The starting design was a 91-residue helical minibinder against the plasmid stabilization system protein ParE from Prosthecobacter.

Target sequence: MGAQVLILPLALADLEEAAEFYDEQEPGLGIEVYAFLKQCLLSLRQTAGLHRQKRGIYRYVVLGRFPYYSVYYRLEAGIALIAAVIDNRRDPQFNEDLLKSRF

Starting design: MSKYKNKVKYTKKDLKKIEKLQLKAAQLINEPNPDKKKIKKLLKEIAKLFKSAGLSPKQIDFIKDFFYEIMGIEDIFDDDFLEELLKLIKQ

Here is the predicted structure of the unmutated complex.
Amino acid sequence: MGAQVLILPLALADLEEAAEFYDEQEPGLGIEVYAFLKQCLLSLRQTAGLHRQKRGIYRYVVLGRFPYYSVYYRLEAGIALIAAVIDNRRDPQFNEDLLKSRF
Amino acid sequence: MSKYKNKVKYTKKDLKKIEKLQLKAAQLINEPNPDKKKIKKLLKEIAKLFKSAGLSPKQIDFIKDFFYEIMGIEDIFDDDFLEELLKLIKQ
């Protein structure tokens, strides 16, 4: 199944925040986490629609080198619209509120 | 939550417009005979909205990477158009 992947503005801001978080720990690490997450988002070209979903919101739990994120997306006419990249380590109430604001 | 709000400021109206334009551009790019003029206009409008929504220069660099890699426009447009988009985003 080939899908097109689009990143919405606030999800792009989420990627930038993840990169900044890791740059604060070690300069240059932000580039590595960004590259890793980008490849995860691109993998949705093949896997969009195969993840757990509730009410049309799909959740892709990321695995691999930086296994701390969930990618939330909608699937519309073969297009994966990425609305959030959530750090699962943050307070669950904060993450729930953030998702509500975007969906 | 003030730290997050200081990074990116979008109105609901801008977010809806960006999403609608991105969806339309994606549909046109995938048509069997893509209308390059219409796609160029949409991509420029999208680029201006990201900039007008207050994205930092670093965030703009991330967006240029997505125009090239994620939206896959290198097959439809030449390097001159890609450079034009990058200039609009960086403004």

The binder sat mainly on its second and fourth helices. Helix 2 lay along the target's strands, covering Leu6, Ile79 and Leu81, while helix 4 met the target's helical residues Leu12, Glu16, Tyr34 and Lys38. Every structure and outcome here reflects a computational prediction, and none was measured in a laboratory. Swaps were made in the binder, each time on the best version so far, called the working design.

## Design 1: position 7

With Lys7→Phe, predicted binding went down, and the swap was dropped. Lys7, in binder helix 1, had formed a salt bridge with target Glu20. A phenyl ring cannot pair with that charge, which may explain why the variant could not be docked with confidence.

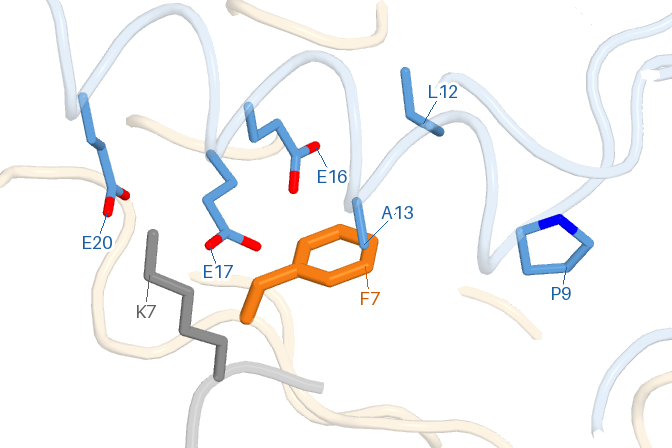
Lys7→Phe overlaid on the earlier pose near target Glu16, Glu17 and Glu20, with the old side chain gray, the new one orange and target residues blue. These views use one predicted model apiece and draw its polar contacts as dashes; the text goes by what most predictions agree on, which may be fewer bonds.

## Design 2: positions 22 and 62

Predicted affinity for the Gln22→Arg, Phe62→Leu variant fell sharply, and neither swap was kept. Binder Gln22 had hydrogen-bonded to the backbone of target Ile7, and Phe62 had rested against target Glu16, Ala19 and Tyr34. Both main helices were altered and no reliable placement emerged, so the cause could not be assigned.

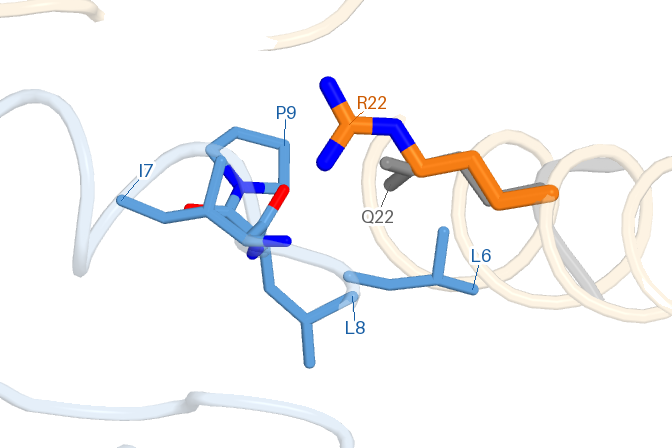
Gln22→Arg overlaid on the earlier pose beside target Leu6, Ile7, Leu8 and Pro9.

## Design 3: positions 58 and 62

With Lys58→Phe and Phe62→Ile in place, modelled binding rose, and this became the working design. Position 58 traded a salt bridge with target Asp23 for ring contacts with target Ala19 and Tyr34, while the smaller Ile62 stayed against Tyr34. In effect, the aromatic group moved one turn along helix 4, where it may have covered this patch better.

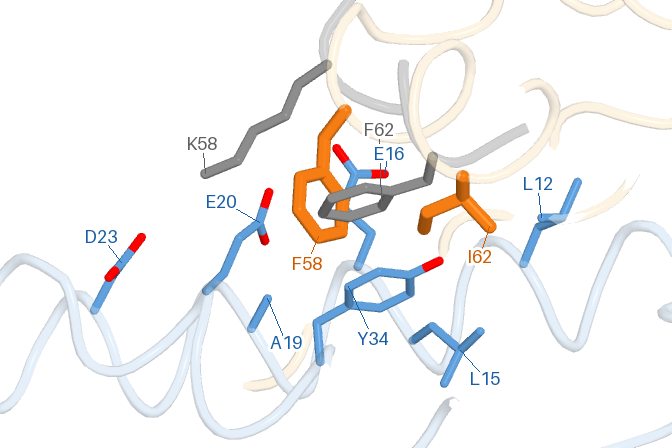
Lys58→Phe and Phe62→Ile with target Glu16, Ala19, Asp23 and Tyr34.

## Design 4: positions 19 and 59

The predicted interaction suffered badly with Glu19→Thr and Gln59→Tyr, and both were discarded. Binder Glu19 had touched target Leu8 and formed a salt bridge with target Arg74, while binder Gln59 had hydrogen-bonded to target Glu16. The variant's position was uncertain. Threonine was probably too short to reach Arg74, though the bulky tyrosine may also have contributed.

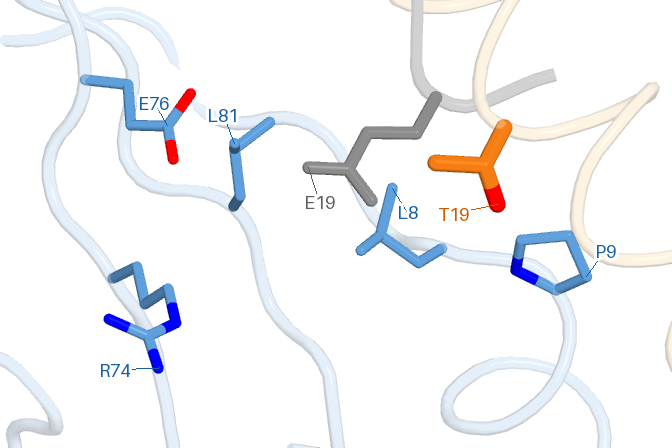
Glu19→Thr near target Leu8, Arg74, Glu76 and Leu81.

## Design 5: positions 58 and 65

The computed outcome for Phe58→Asp with Asp65→Ser was a large loss against the working design, which was retained. No dependable pose was found. The swaps removed the ring covering target Ala19 and Tyr34, along with the carboxylate that had hydrogen-bonded to Tyr34 and paired with target Lys38. Either could have loosened helix 4.

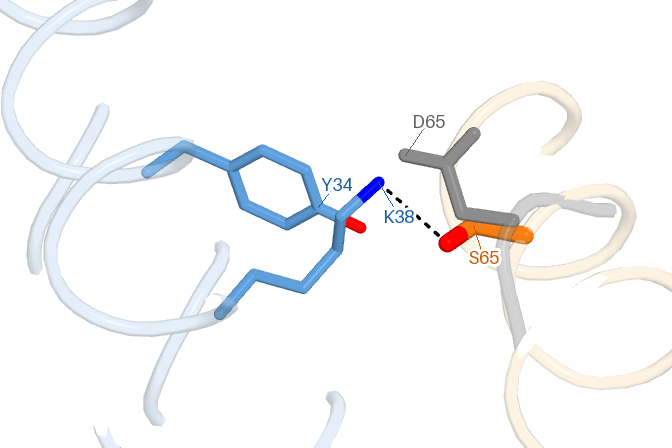
Asp65→Ser with target Tyr34 and Lys38.

## Design 6: positions 15 and 69

Under Leu15→Gln and Glu69→Ile, predicted binding went down, and the pair was set aside. Binder Gln15 kept leucine's contacts with target Pro9 and Leu10 and added a hydrogen bond to the Leu10 backbone. Ile69, however, lost glutamate's links to target Lys38 and Arg45. The binder shifted and its Gln22 let go of target Ile7, so the new bond apparently did not compensate.

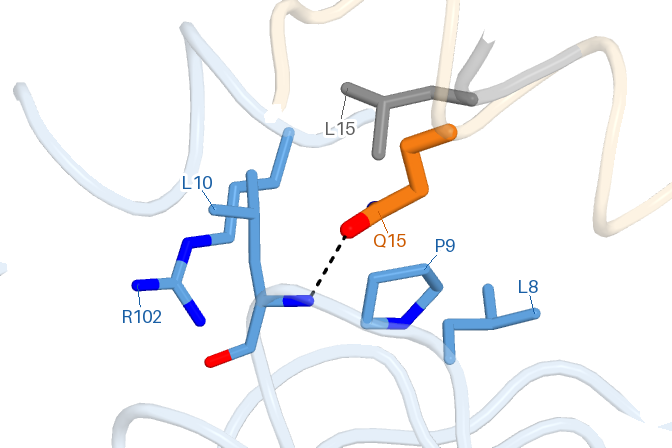
Leu15→Gln with target Leu8, Pro9, Leu10 and Arg102.

## Design 7: position 19

Predicted affinity for the Glu19→Asn variant dropped steeply, and it was rejected. Asparagine still touched target Leu8 and escaped the repulsion from target Glu76, but it lost the salt bridge to target Arg74. This lone swap suggested that engaging Arg74 mattered more than relieving the like charge.

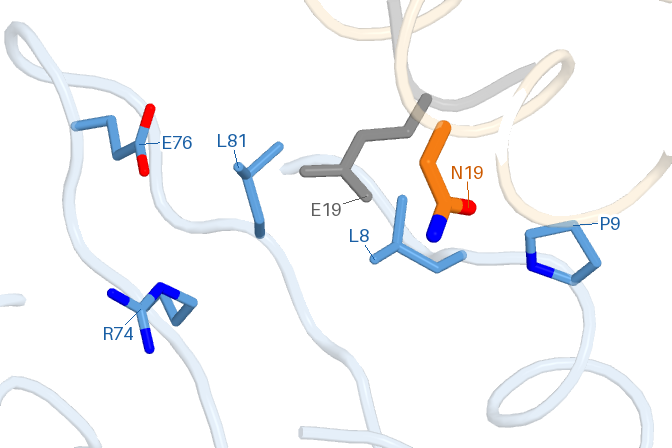
Glu19→Asn with target Leu8, Arg74 and Glu76.

## Design 8: position 59

With Gln59→Ile in place, modelled binding fell, so glutamine stayed. Isoleucine still lay against target Glu16 but without the hydrogen bond, and binder Asn30 and Met71 lost contacts with target Gln4 and Leu6, respectively. Branching close to the backbone may have suited this helical site poorly, although the contacts did not establish a cause.

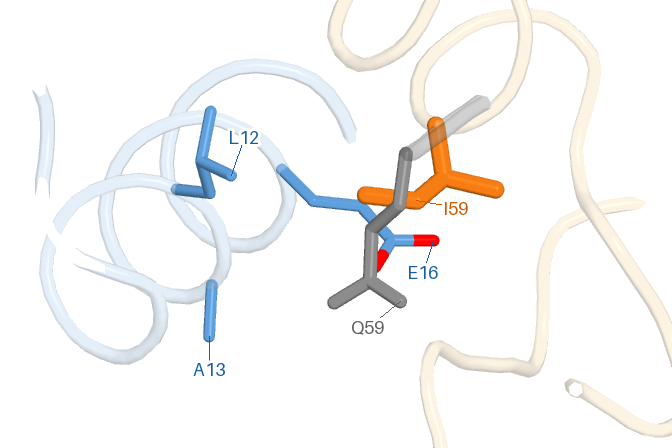
Gln59→Ile with target Leu12, Ala13 and Glu16.

## Design 9: positions 23 and 70

The modelled interaction suffered with Leu23→Ala and Ile70→Leu, and neither was adopted. Binder Leu23 had covered target Ile79 and Leu81, whereas alanine only grazed Leu6 and Ile79. Binder Ile70 had met target Val5, Leu42 and Arg45, whereas leucine merely brushed Gln4 and Leu6. Thinner hydrophobic contact at both sites was a plausible cause.

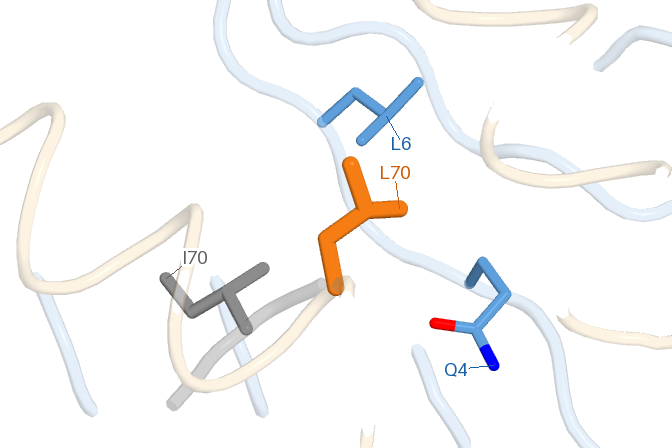
Ile70→Leu near target Gln4 and Leu6, with the old binder overlaid on the new pose.

## Design 10: positions 10 and 19

Relative to the working design, Tyr10→Asn with Glu19→Ile gave a predicted loss and was not kept. The binder's loop residue Tyr10 had leaned on target Pro9, and asparagine found no lasting partner. Ile19 touched target Leu8 but not Arg74. Either lost contact could have been responsible.

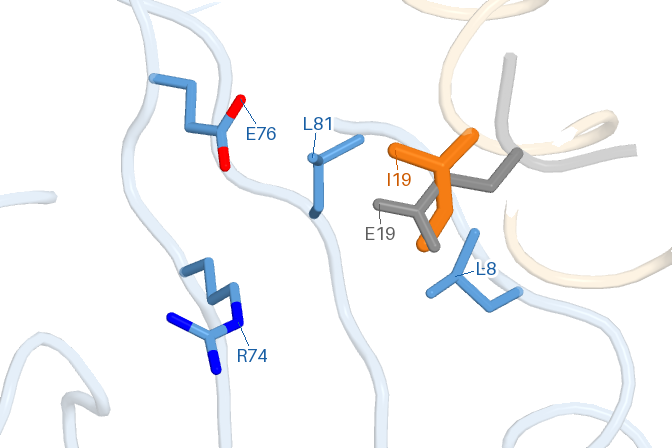
Glu19→Ile with target Leu8, Arg74, Glu76 and Leu81.

## Design 11: positions 19 and 26

Predicted binding went down with Glu19→Asn and Ala26→Met, leaving the working design unchanged. Asn19 again lacked the bridge to target Arg74. Met26 gave up alanine's backbone hydrogen bond to target Gln4 but spread across target Gln4, Leu6 and Ile79. The loss was milder than with Asn19 alone, suggesting that methionine's wider reach partly compensated.

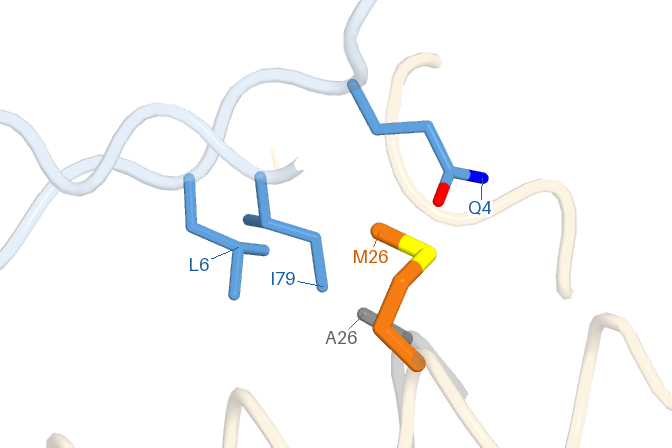
Ala26→Met with target Gln4, Leu6 and Ile79.

## Design 12: positions 59 and 74

Predicted affinity for the Gln59→Leu, Glu74→Lys variant went up, and it became the working design. Leu59 only skimmed target Glu16, so glutamine's hydrogen bond was evidently dispensable here. Binder position 74, in a loop, had no stable target contact with either charge. Binder Tyr10 and Phe58 newly reached target Leu10 and Glu20, respectively, hinting at better seating, but neither swap could be credited alone.

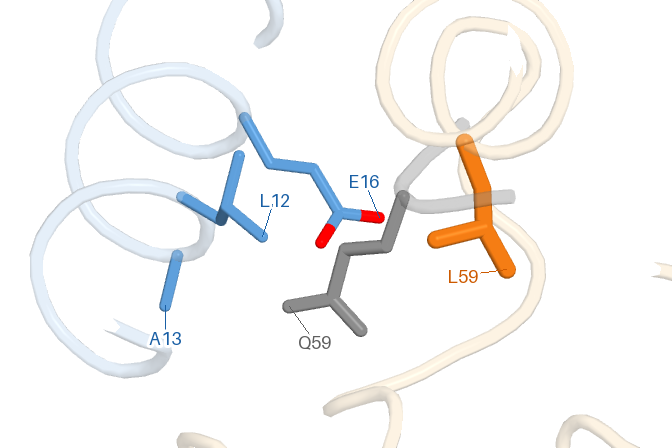
Gln59→Leu with target Leu12, Ala13 and Glu16.

## Design 13: positions 23 and 62

With Leu23→Lys and Ile62→Leu in place, computed binding fell, and both were dropped. Lys23 gained a salt bridge to target Glu76 and kept target Leu81, but left Ile79. Leu62 retained most of isoleucine's partners except target Leu12, and binder Phe58 lost part of its footprint. The new charge pair seemed not to repay the lost packing.

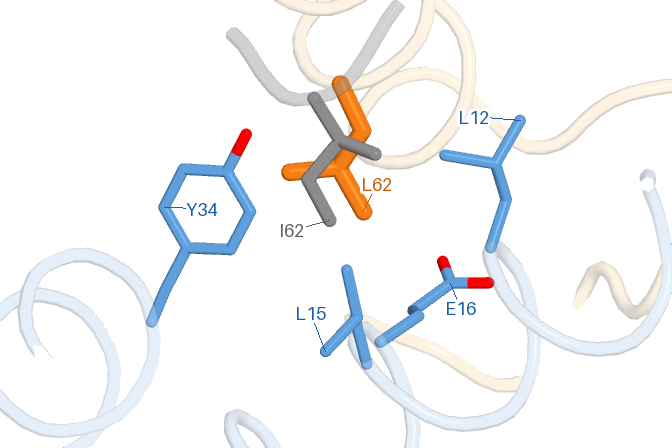
Ile62→Leu with target Leu12, Leu15, Glu16 and Tyr34.

## Design 14: positions 15 and 58

The predicted interaction suffered with Leu15→Glu and Phe58→Asp, which were not carried forward. Binder Glu15 met target Leu8 in place of Pro9 and Leu10. Asp58 held none of the surface that phenylalanine had covered, including target Ala19, Gly30 and Ile31. The binder moved and its Glu19 parted from target Arg74, suggesting that the acids could not replace these hydrophobic supports.

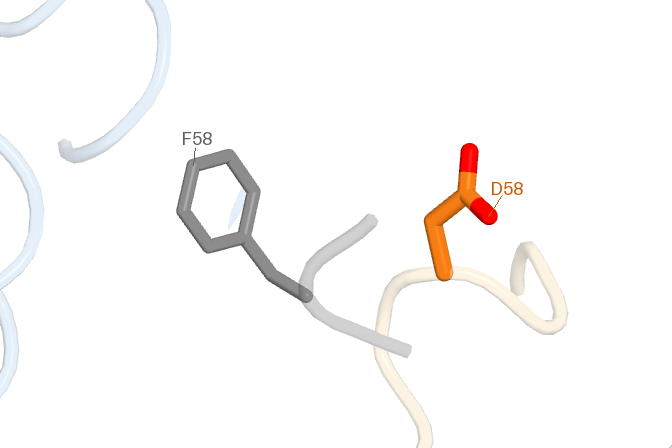
Phe58→Asp with the old binder overlaid on the new pose and no target residue near enough to draw.

## Design 15: positions 23 and 58

The computed outcome for Leu23→Lys with Phe58→Asp was a loss, and the working design stood. Lys23 again paired with target Glu76 at the expense of Ile79. Asp58 gave up the ring's contacts and brought a negative charge close to target Glu16, probably a poor match for this acidic face.

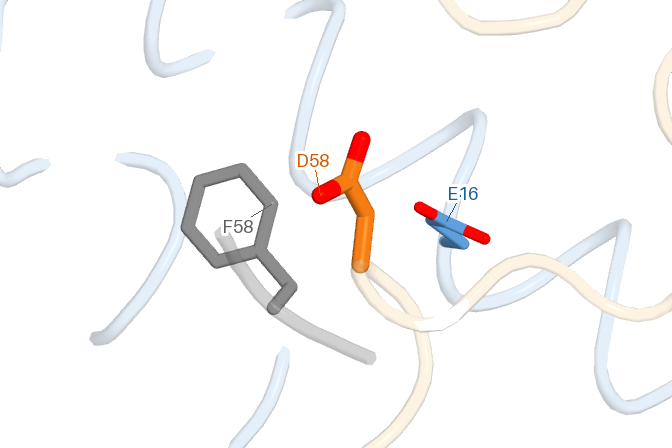
Phe58→Asp near target Glu16, with the old binder overlaid on the new pose.

## Design 16: position 61

With Asp61→Glu, predicted binding went up, and the swap entered the working design. Aspartate had only brushed target Tyr34, and glutamate made no persistent contact. Elsewhere, binder Leu59 reached target Leu12 and binder Ala26 bonded to target Gln4, while other contacts lapsed. Glutamate's greater helix propensity may have steadied helix 4, but the contacts gave no clear explanation.

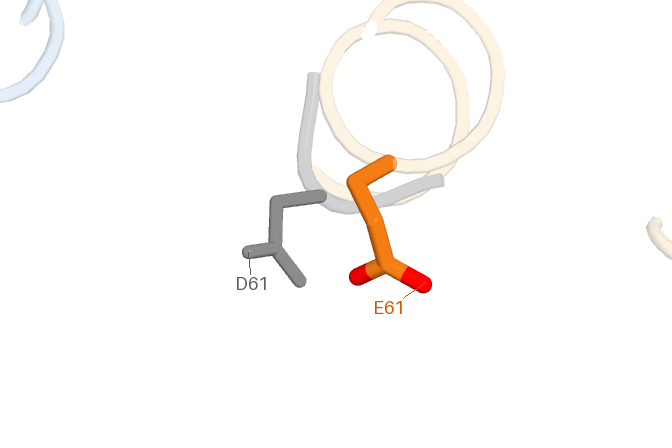
Asp61→Glu, with no target residue near enough to draw.

## Design 17: position 55

Predicted affinity for the Leu55→Ala variant went up, making it the working design. Neither side chain, in the loop before helix 4, engaged the target consistently. Nearby, binder Phe58 regained target Glu20, Asp23 and Gly30, so the smaller residue may have helped indirectly by letting the helix settle.

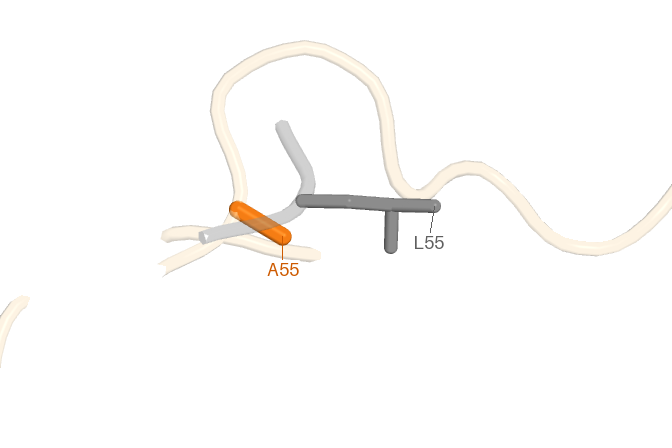
Leu55→Ala, with no target residue within drawing range.

## Design 18: positions 19 and 27

With Glu19→Trp and Gln27→Lys in place, modelled binding rose, and both joined the working design. Tryptophan replaced the salt bridge by lying against target Arg74 and Leu81, and removed the like charge beside target Glu76. An indole can stack with arginine, plausibly giving a hold that the shorter substitutions lacked.

Lys27 lightly touched target Ala77 and Ile79, which glutamine had not engaged. Binder Ser2 and Tyr4 also joined the interface, while binder Leu15 left target Pro9 and Leu10. The gain could not be divided between the swaps.

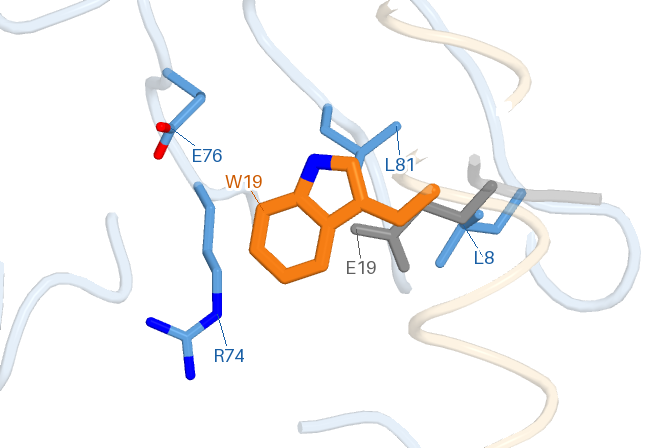
Glu19→Trp with target Leu8, Arg74, Glu76 and Leu81.

## Design 19: positions 66 and 70

The predicted interaction suffered with Phe66→Leu and Ile70→Thr, and both were rejected. Leu66 kept target Ile7 but exchanged Leu6 and Leu12 for Lys38 and Leu42. Thr70 lost isoleucine's contacts with target Lys38, Leu42 and Arg45, leaving a backbone hydrogen bond to target Gln4. Binder Ser2 and Tyr4 disengaged as well. The smaller side chains probably filled this largely hydrophobic site less well.

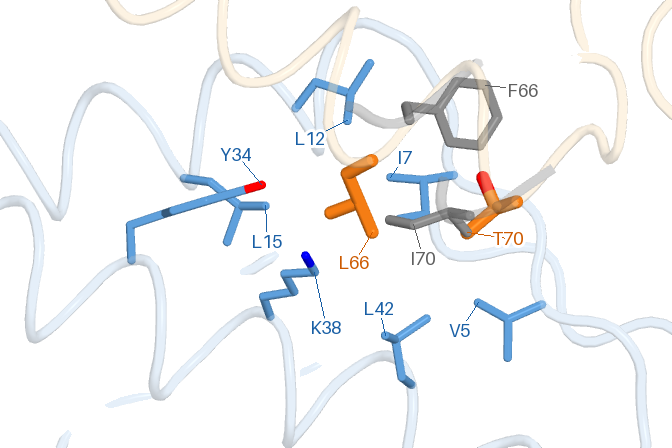
Phe66→Leu and Ile70→Thr with target Ile7, Leu12, Lys38 and Leu42.

## The final design and the target's preferences

Design 18 was the best overall, with a confidently modelled interface and predicted binding far better than at the start. It carried Glu19→Trp, Gln27→Lys, Leu55→Ala, Lys58→Phe, Gln59→Leu, Asp61→Glu, Phe62→Ile and Glu74→Lys.

Final design: MSKYKNKVKYTKKDLKKIWKLQLKAAKLINEPNPDKKKIKKLLKEIAKLFKSAGASPFLIEIIKDFFYEIMGIKDIFDDDFLEELLKLIKQ

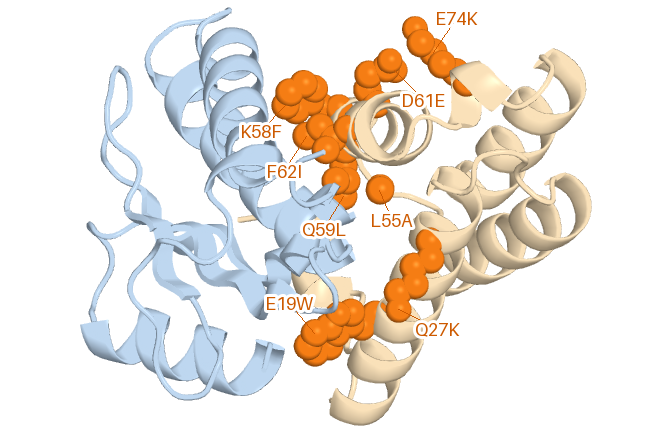
The final complex, with the target pale blue, the binder pale orange and side chains that differ from the start shown as orange spheres.

The predictions favored a hydrophobic face on binder helix 4: an aromatic ring at 58 over target Ala19 and Tyr34, Leu59 and Ile62 around target Leu12 and Glu16, and Phe66 and Ile70 toward target Ile7 and Leu42. On helix 2, they favored leucine at 23 against target Ile79 and a side chain at 19 able to engage target Arg74, with tryptophan in the best design. The retained polar anchors were binder Gln22, on the backbone of target Ile7, and binder Asp65, between target Tyr34 and Lys38. Away from direct contact, Ala55 and Glu61 each improved predicted binding.

The predictions disfavored asparagine at binder position 19, isoleucine at 59 and phenylalanine at 7, each tested alone. With less certainty, because the swaps were paired, they also argued against aspartate at 58, alanine or lysine at 23, polar residues at 15, leucine at 62 and smaller side chains at 66 and 70.